Interviewer: The target is the sulfur carrier protein ThiS: MSIQANSTQATSTQTGSTQIRLNGDPHTLTAGHTVADLVEQLGLSGRRIAVEINEEIVPRSQHADTRLVDGDHVEVVHAIGGG

The starting antibody Fv, numbered sequentially along each chain, is: VH: QVQLQQSGAELVKPGASVKLSCTPSGFSITDAYIQWVKQRPEQGLEWIGRINPSKGIIKYDPKFQGKATITADTSSNTAYLQLSSLTSEDTAVYYCASGEKVHLRNRAMRYWGQGTTVTVSS VL: DIEMTQSPSSLGVSVGEKVTMSCKSSQNLLLSDINLNYLAWYQQKPGQSPKLLIYWASFRHSGVPDRFTGTGSGTDFTLTISSVKAEDLAVYYCQQYLTTPFTFGAGTKLELK

Structure prediction before any mutation:
């Protein structure tokens, strides 16, 4: 049944998604996803990165325990050697 | 060529409010953070807070919550610091400062305005 | 809040001498994820605005003479001036910028004898 339910599921499953800004761009996640989930989705697990949510640093030890919510401003930056 | 131009000195009475301005030249405030620092006479530096004008994110030191209000007007490329219910303890030089480009996350205060002296005199 | 403790509060030196001053934080400023310390040093000469000297604990800001060196990691940091010039008369502040509210040390005043 591809009727409006499937099309509507793609559109109306918004209750199952979270809308954030990632490095300035709109980004959609599964509701309940953590910073760890985002980092994995980006293919950056194990990479030297810094993560900020709403301009507060989220250390790697907190990635798995930090949920993302609608409207979060998330920045993920690579470690660039000295300045 | 980067400069942060601050508004002129203020002589005000206790209980009044004052609004200080900080206008960068050489860049748009939407590309940076604008931060505010207080320095009382012959004393050290106190961080008041900062604004990211492009995202509307504002951070304050809790000691300045209720005293200070930080805003920005991107159309005039100007950030503001409003101080309310002035007392003699608010007599200080107030600096604005700008950090690095947002994506580098280096939050050090690279550029400083000349400072605005606020004198609260009864 | 992260407390920043500077010592000494003032220091008298002669031109050409080596100067060392200390900054200690109440919390670890090293973000091990990217191996950077969120610590800056500022110079404020009499009657002037502060000026950035060092960021990320050890990186000289553009135009800062190489006689200024920042060292340390974690909670203990040092600013060294290898050969003091008369123009270095100033108050030197350290500042953490890892977590808001950002905080400054009380400063070390450098005086020439």

Designer: The structures and outcomes I describe are computed predictions, plausible but unverified by measurement.

Interviewer: If a design with VH Arg105 to Ile and VH Arg107 to Tyr were built, would it beat the starting sequence?

Designer: In CDR-H3, Arg105 rests against target Val77, and Arg107 forms a salt bridge with target Glu52. Most likely yes, by a large predicted margin, so this becomes the parent sequence. Ile105 nestles among target Ala50, Glu52, Ile57 and Val77, while Tyr107 hydrogen-bonds to Glu52 and lies against Glu55. Covering that largely nonpolar patch probably helps, though the substitutions arrive together.

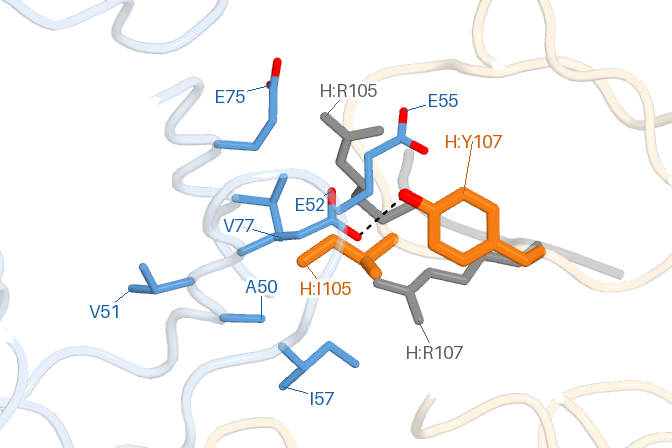
VH Arg105 to Ile and Arg107 to Tyr near target Ala50, Glu52, Glu55, Ile57 and Val77, with old side chains gray, new ones orange and target residues blue. The close-ups each come from a single predicted structure, whose polar contacts are dashed; the text goes by what most predictions agree on, which may be fewer bonds.

Interviewer: What happens to binding with VH Ile105 to Arg alone?

Designer: This returns arginine to the patch around target Ile57 and Val77. Predicted binding falls sharply. Arg105 gains a salt bridge with target Glu52 but loses Ala50 and Ile57. With the position isolated, I infer that nonpolar fit matters more here than pairing charges.

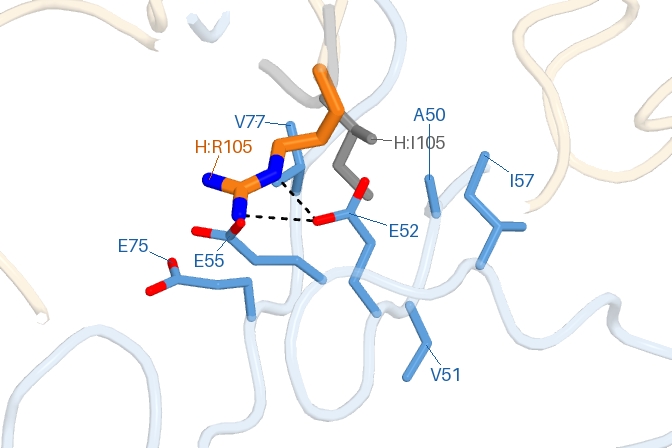
VH Ile105 to Arg near target Ala50, Glu52, Ile57, Glu75 and Val77.

Interviewer: Would VL Leu31 to Ile with VL Asn35 to Tyr help or hurt?

Designer: In CDR-L1, Leu31 touches target Ile57 and Pro59, and Asn35 only grazes target Arg48. The pair is predicted to hurt badly. Ile31 keeps both contacts and Tyr35 hydrogen-bonds to Arg48, but VH Ile105 loses target Ile57 and VL Ile34 loses a backbone hydrogen bond to Arg48. Those losses may outweigh the contacts gained.

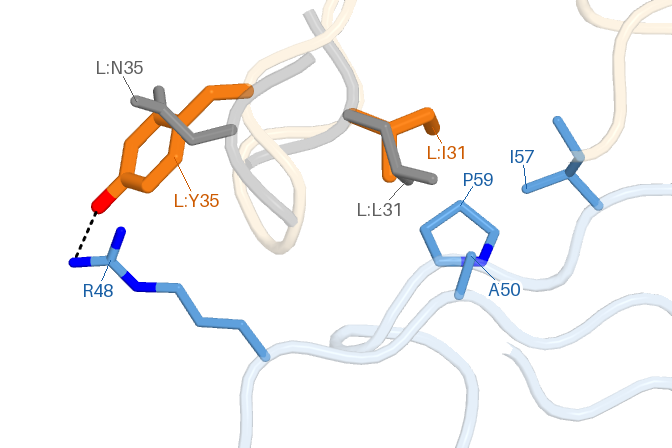
VL Leu31 to Ile and Asn35 to Tyr near target Arg48, Ile57 and Pro59.

Interviewer: Is binding enhanced by VL Tyr38 to Lys?

Designer: That CDR-L1 tyrosine sits against target Ile57. No, predicted binding is greatly diminished. The complex has no reliable placement, so I cannot describe new contacts. A charged, flexible chain is probably a poor substitute for a ring beside isoleucine.

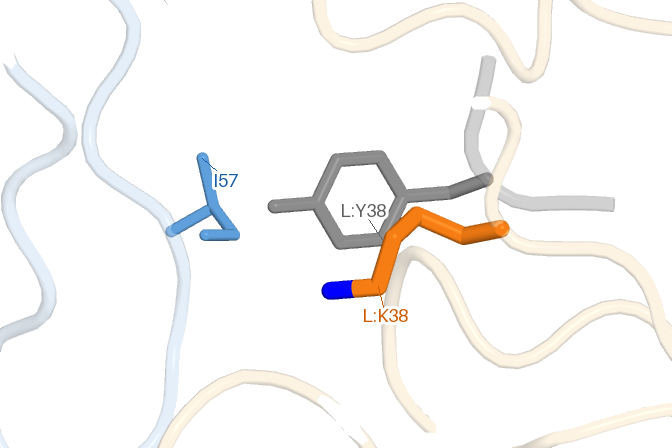
VL Tyr38 to Lys near target Ile57.

Interviewer: Do VH Arg50 to Tyr and VH Lys101 to Ile make a better or worse binder?

Designer: Arg50, in CDR-H2, forms a salt bridge with target Glu55; Lys101, in CDR-H3, has no lasting target contact. A much worse binder is predicted, with no dependable docking. Losing the salt bridge is a plausible cause, though Lys101 could matter indirectly.

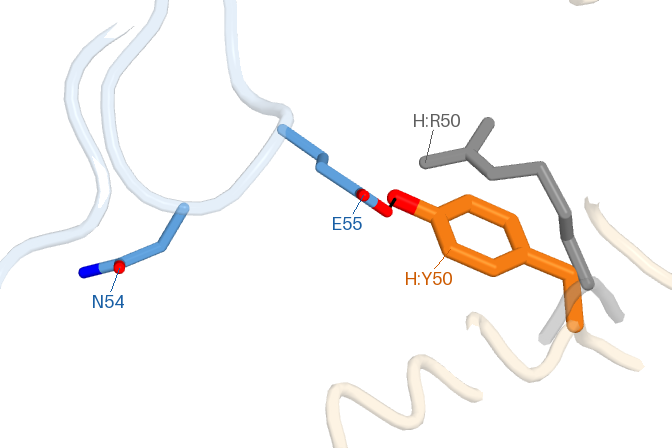
VH Arg50 to Tyr near target Asn54 and Glu55.

Interviewer: Would a design with VH Ile57 to Leu and VL Asp33 to Trp outdo the parent sequence?

Designer: VH Ile57, in CDR-H2, meets target Asn54, Glu55 and His73. Asp33, in CDR-L1, touches target Pro59 and Arg60 and hydrogen-bonds to the Arg60 backbone. Probably not; it is expected to fall far short. The binding geometry becomes uncertain. Tryptophan cannot accept that hydrogen bond as aspartate can, but the leucine may also contribute.

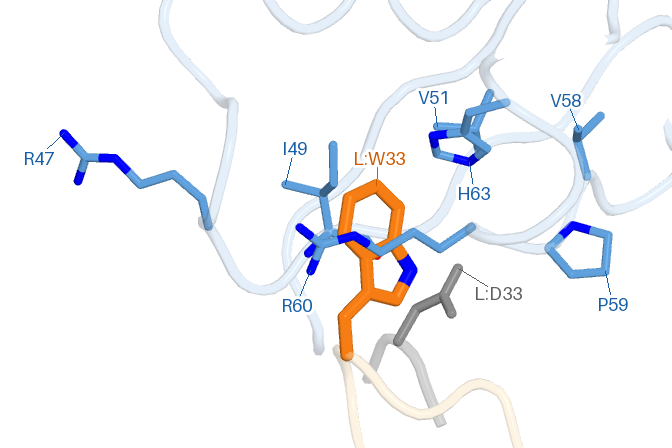
VL Asp33 to Trp near target Pro59, Arg60 and His63.

Interviewer: How does binding respond to VL Ile34 to Ala and VL Phe59 to Tyr?

Designer: Ile34, in CDR-L1, covers target Ile49, Ala50 and Ala79, with a backbone hydrogen bond to Arg48. Phe59, in CDR-L2, makes no persistent contact. Computed binding drops steeply. Ala34 only skims its neighbors, and Tyr59 brushes target Gly81. Alanine is probably too small to cover this nonpolar surface.

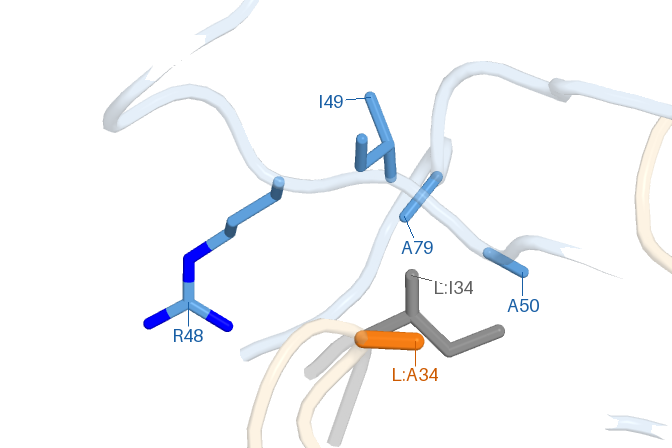
VL Ile34 to Ala near target Arg48, Ile49, Ala50 and Ala79.

Interviewer: Does VH Arg50 to Gly with VL Asp33 to Phe help or hurt?

Designer: These residues hold target Glu55 and the Arg60 backbone, respectively. The model says it hurts greatly, and finds no trustworthy arrangement. Neither new side chain can supply the original polar bond, and either loss could be responsible.

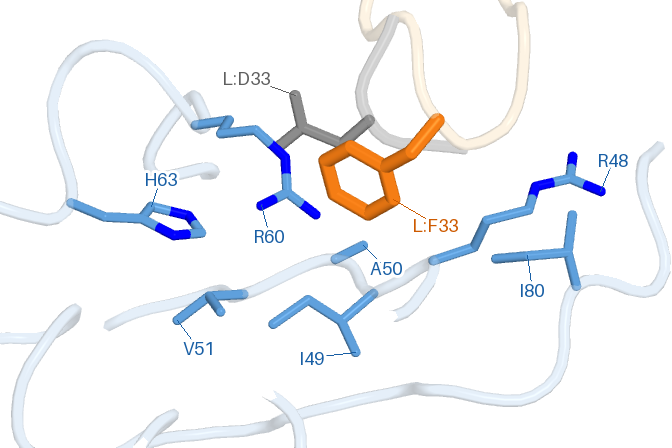
VL Asp33 to Phe near target Ile49, Arg60 and His63.

Interviewer: Do VH Asn52 to Arg and VL Phe59 to Asp enhance binding?

Designer: Asn52, in CDR-H2, hydrogen-bonds to target Glu55, while Phe59 has no stable contact. No, modelled binding is much diminished. Arg52 forms a salt bridge with Glu55, and Asp59 remains unengaged. The contacts do not explain the drop.

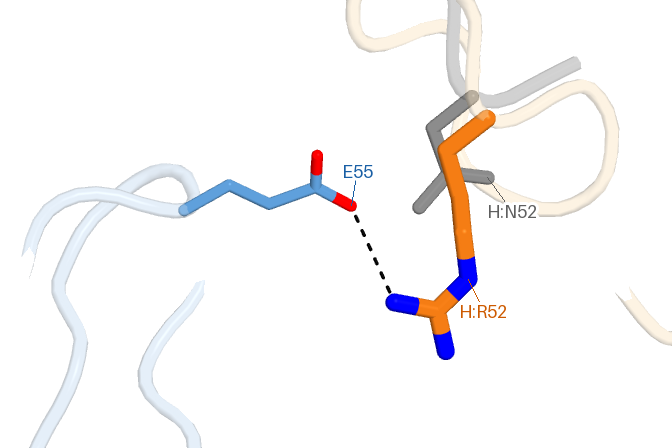
VH Asn52 to Arg near target Glu55.

Interviewer: Is the binder better or worse with VL Asp33 to Glu and VL Tyr38 to Phe?

Designer: Asp33 meets target Pro59 and Arg60, and Tyr38 meets target Ile57. It is predicted to be better, and both substitutions join the parent sequence. Glu33 keeps the Arg60 backbone hydrogen bond but leaves Pro59, Phe38 stays against Ile57, and VH Ile105 loses target Ala50. The acid and ring are preserved, but the contacts do not explain the gain or say which substitution provides it.

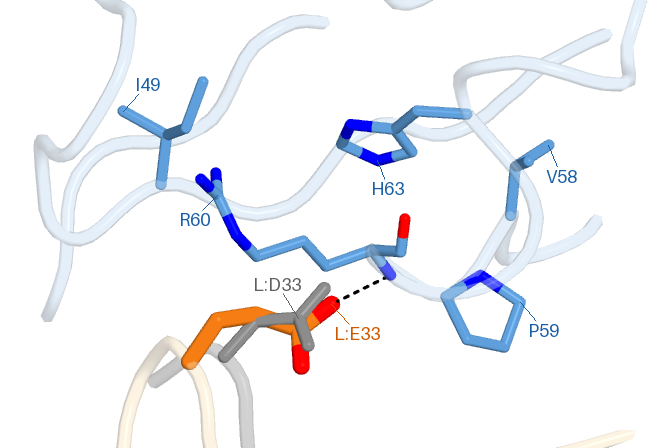
VL Asp33 to Glu near target Pro59, Arg60 and His63.

Interviewer: If built, would VH Ile105 to Asn with VL Thr100 to Leu beat this parent sequence?

Designer: Ile105 now touches target Glu52, Ile57 and Val77, and Thr100, in CDR-L3, hydrogen-bonds to target Glu56. Probably not; predicted binding is far weaker. Asn105 makes no sustained contact, and Leu100 touches Glu56 without the hydrogen bond. I suspect mainly the lost nonpolar cover at 105.

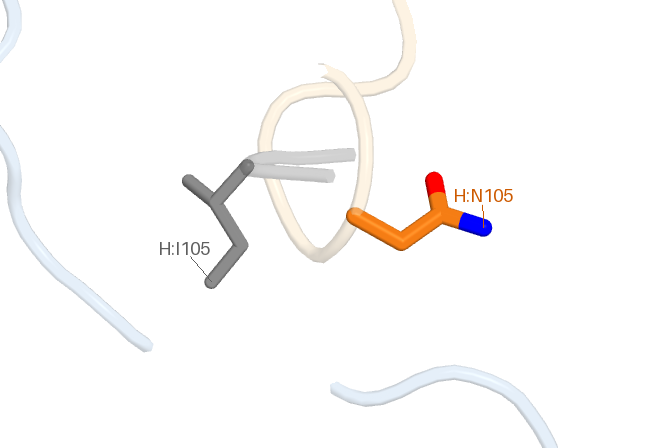
VH Ile105 to Asn, with the old binder overlaid on the new pose and no target residue close enough to draw.

Interviewer: What happens with VH Asn52 to Gly and VH Ile105 to Gln?

Designer: Asn52 bonds to target Glu55, and Ile105 covers target Ile57 and Val77. Expected binding decreases greatly, and the antibody's placement is unresolved. Removing a hydrogen bond while putting an amide on a nonpolar patch may weaken both sites.

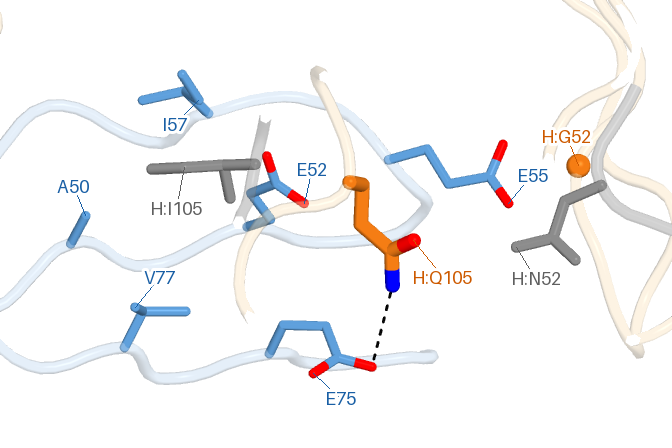
VH Asn52 to Gly and Ile105 to Gln near target Glu52, Glu55, Ile57 and Val77.

Interviewer: Would VH Leu104 to Pro help or hurt?

Designer: This CDR-H3 leucine makes only glancing contact with target Val77. Proline is predicted to help, and it enters the parent sequence. Pro104 settles against target Glu75 and Val77. Its compact ring probably fits more closely and may also steady the loop beside VH Ile105.

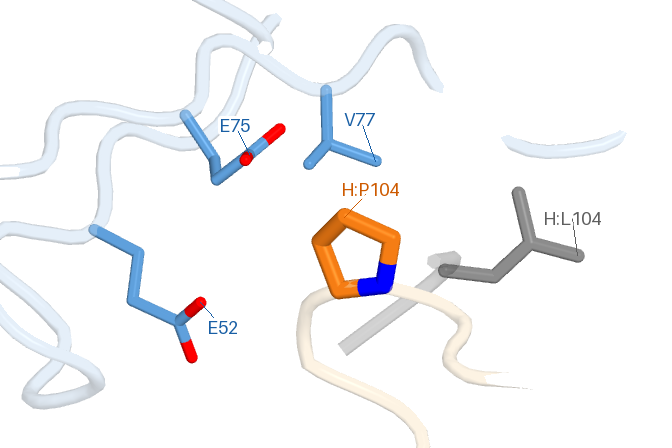
VH Leu104 to Pro near target Glu52, Glu75 and Val77.

Interviewer: Is binding enhanced by VH Lys55 to Ala and VH Ile57 to Thr?

Designer: Lys55, in CDR-H2, touches target His73 and forms a salt bridge with Glu75; VH Ile57 spans target Asn54, Glu55 and His73. No, it is strongly diminished in the prediction. Ala55 loses contact and Thr57 retains only Glu55. The smaller side chains apparently leave this edge uncovered.

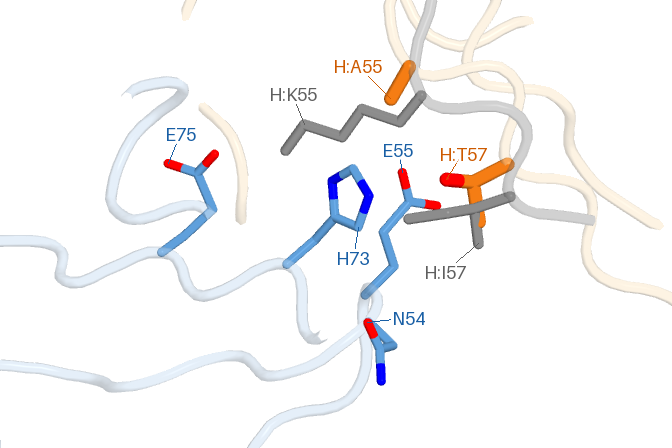
VH Lys55 to Ala and Ile57 to Thr near target Asn54, Glu55, His73 and Glu75.

Interviewer: Do VH Tyr33 to Phe and VH Ile105 to Lys yield a better or worse binder?

Designer: Tyr33, in CDR-H1, lies against target Glu55, and Ile105 against target Glu52, Ile57 and Val77. A far worse one, by prediction. Phe33 keeps its contact, but Lys105 retains only Glu52, and neighboring VH Pro104 and Tyr107 lose contacts too. The lysine is the likelier cause, echoing arginine here.

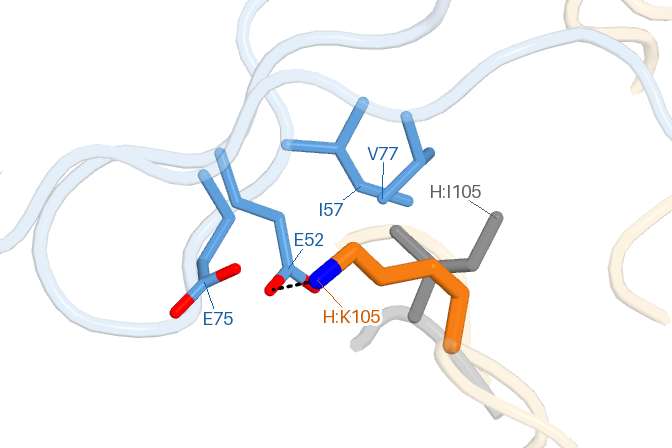
VH Ile105 to Lys near target Glu52, Ile57, Glu75 and Val77.

Interviewer: Would a design with VH Pro104 to Lys and VH Ile105 to Glu surpass the parent sequence?

Designer: Together the old residues cover target Glu52, Ile57, Glu75 and Val77. Probably not; it is predicted to fall far behind. Lys104 forms a salt bridge with Glu75, but Glu105 hardly reaches the surface. Lost nonpolar contact, and perhaps repulsion from target Glu52, seem to outweigh the new charge pair.

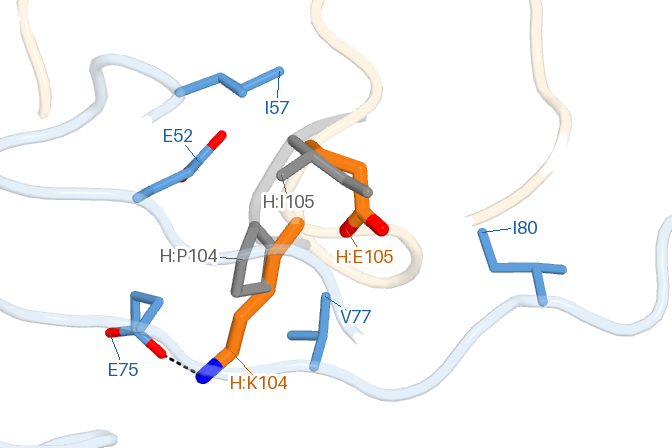
VH Pro104 to Lys and Ile105 to Glu near target Glu52, Ile57, Glu75 and Val77.

Interviewer: What does VL Asn35 to Thr with VL Thr100 to Gly do to binding?

Designer: Asn35 grazes target Arg48, and Thr100 hydrogen-bonds to target Glu56. Predicted binding stays about level, so the parent sequence stands. Thr35 gains a hydrogen bond to Arg48 and VH Arg50 gains one to the target Glu55 backbone, while Gly100 nearly leaves Glu56. The gains and loss may cancel.

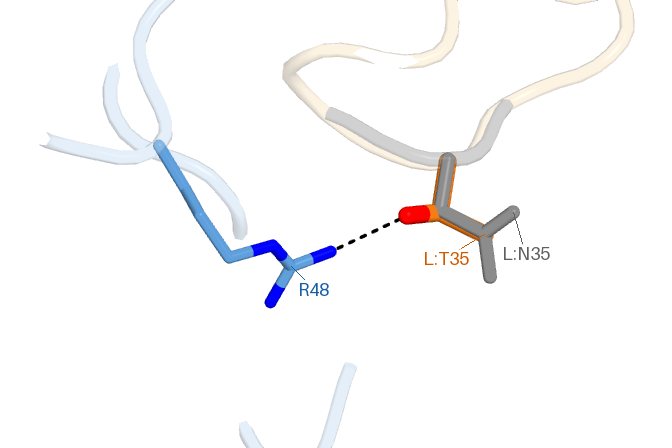
VL Asn35 to Thr near target Arg48.

Interviewer: Which design is best overall?

Designer: It carries VH Pro104, Ile105 and Tyr107 with VL Glu33 and Phe38. Its interface is confidently modelled, and it is predicted to bind far better than the start: VH: QVQLQQSGAELVKPGASVKLSCTPSGFSITDAYIQWVKQRPEQGLEWIGRINPSKGIIKYDPKFQGKATITADTSSNTAYLQLSSLTSEDTAVYYCASGEKVHPINYAMRYWGQGTTVTVSS VL: DIEMTQSPSSLGVSVGEKVTMSCKSSQNLLLSEINLNFLAWYQQKPGQSPKLLIYWASFRHSGVPDRFTGTGSGTDFTLTISSVKAEDLAVYYCQQYLTTPFTFGAGTKLELK

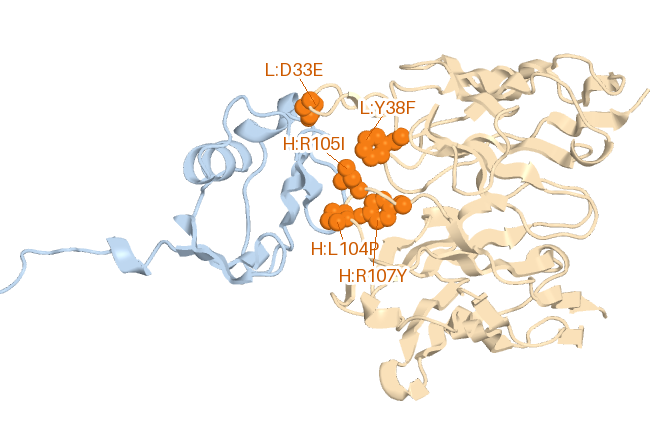
The whole final complex, with the target pale blue, the binder pale orange and side chains differing from the start as orange spheres.

Interviewer: What does this target want from a binder?

Designer: The predictions favor nonpolar cover over target Ile57 and Val77: isoleucine at VH 105, compact proline at VH 104 and an aromatic ring at VL 38. VL Leu31 and Ile34 extend that cover to target Pro59, Ile49, Ala50 and Ala79.

Around it, they favor keeping polar partners: VH Arg50 and Asn52 for target Glu55, VH Tyr107 for Glu52, VH Lys55 for Glu75, VH Lys59 for Glu56, and an acid at VL 33 for the Arg60 backbone. These preferences are less certain, since none is tested alone. VL Thr100 appears replaceable, at least alongside VL Thr35.

They argue against charged or polar residues at VH 105, lysine at VL 38 and, more tentatively, bulky rings at VL 33 or smaller residues at VL 34 and VH 55 and 57. Although this surface is rich in glutamates, a new salt bridge is not predicted to repay lost nonpolar contact.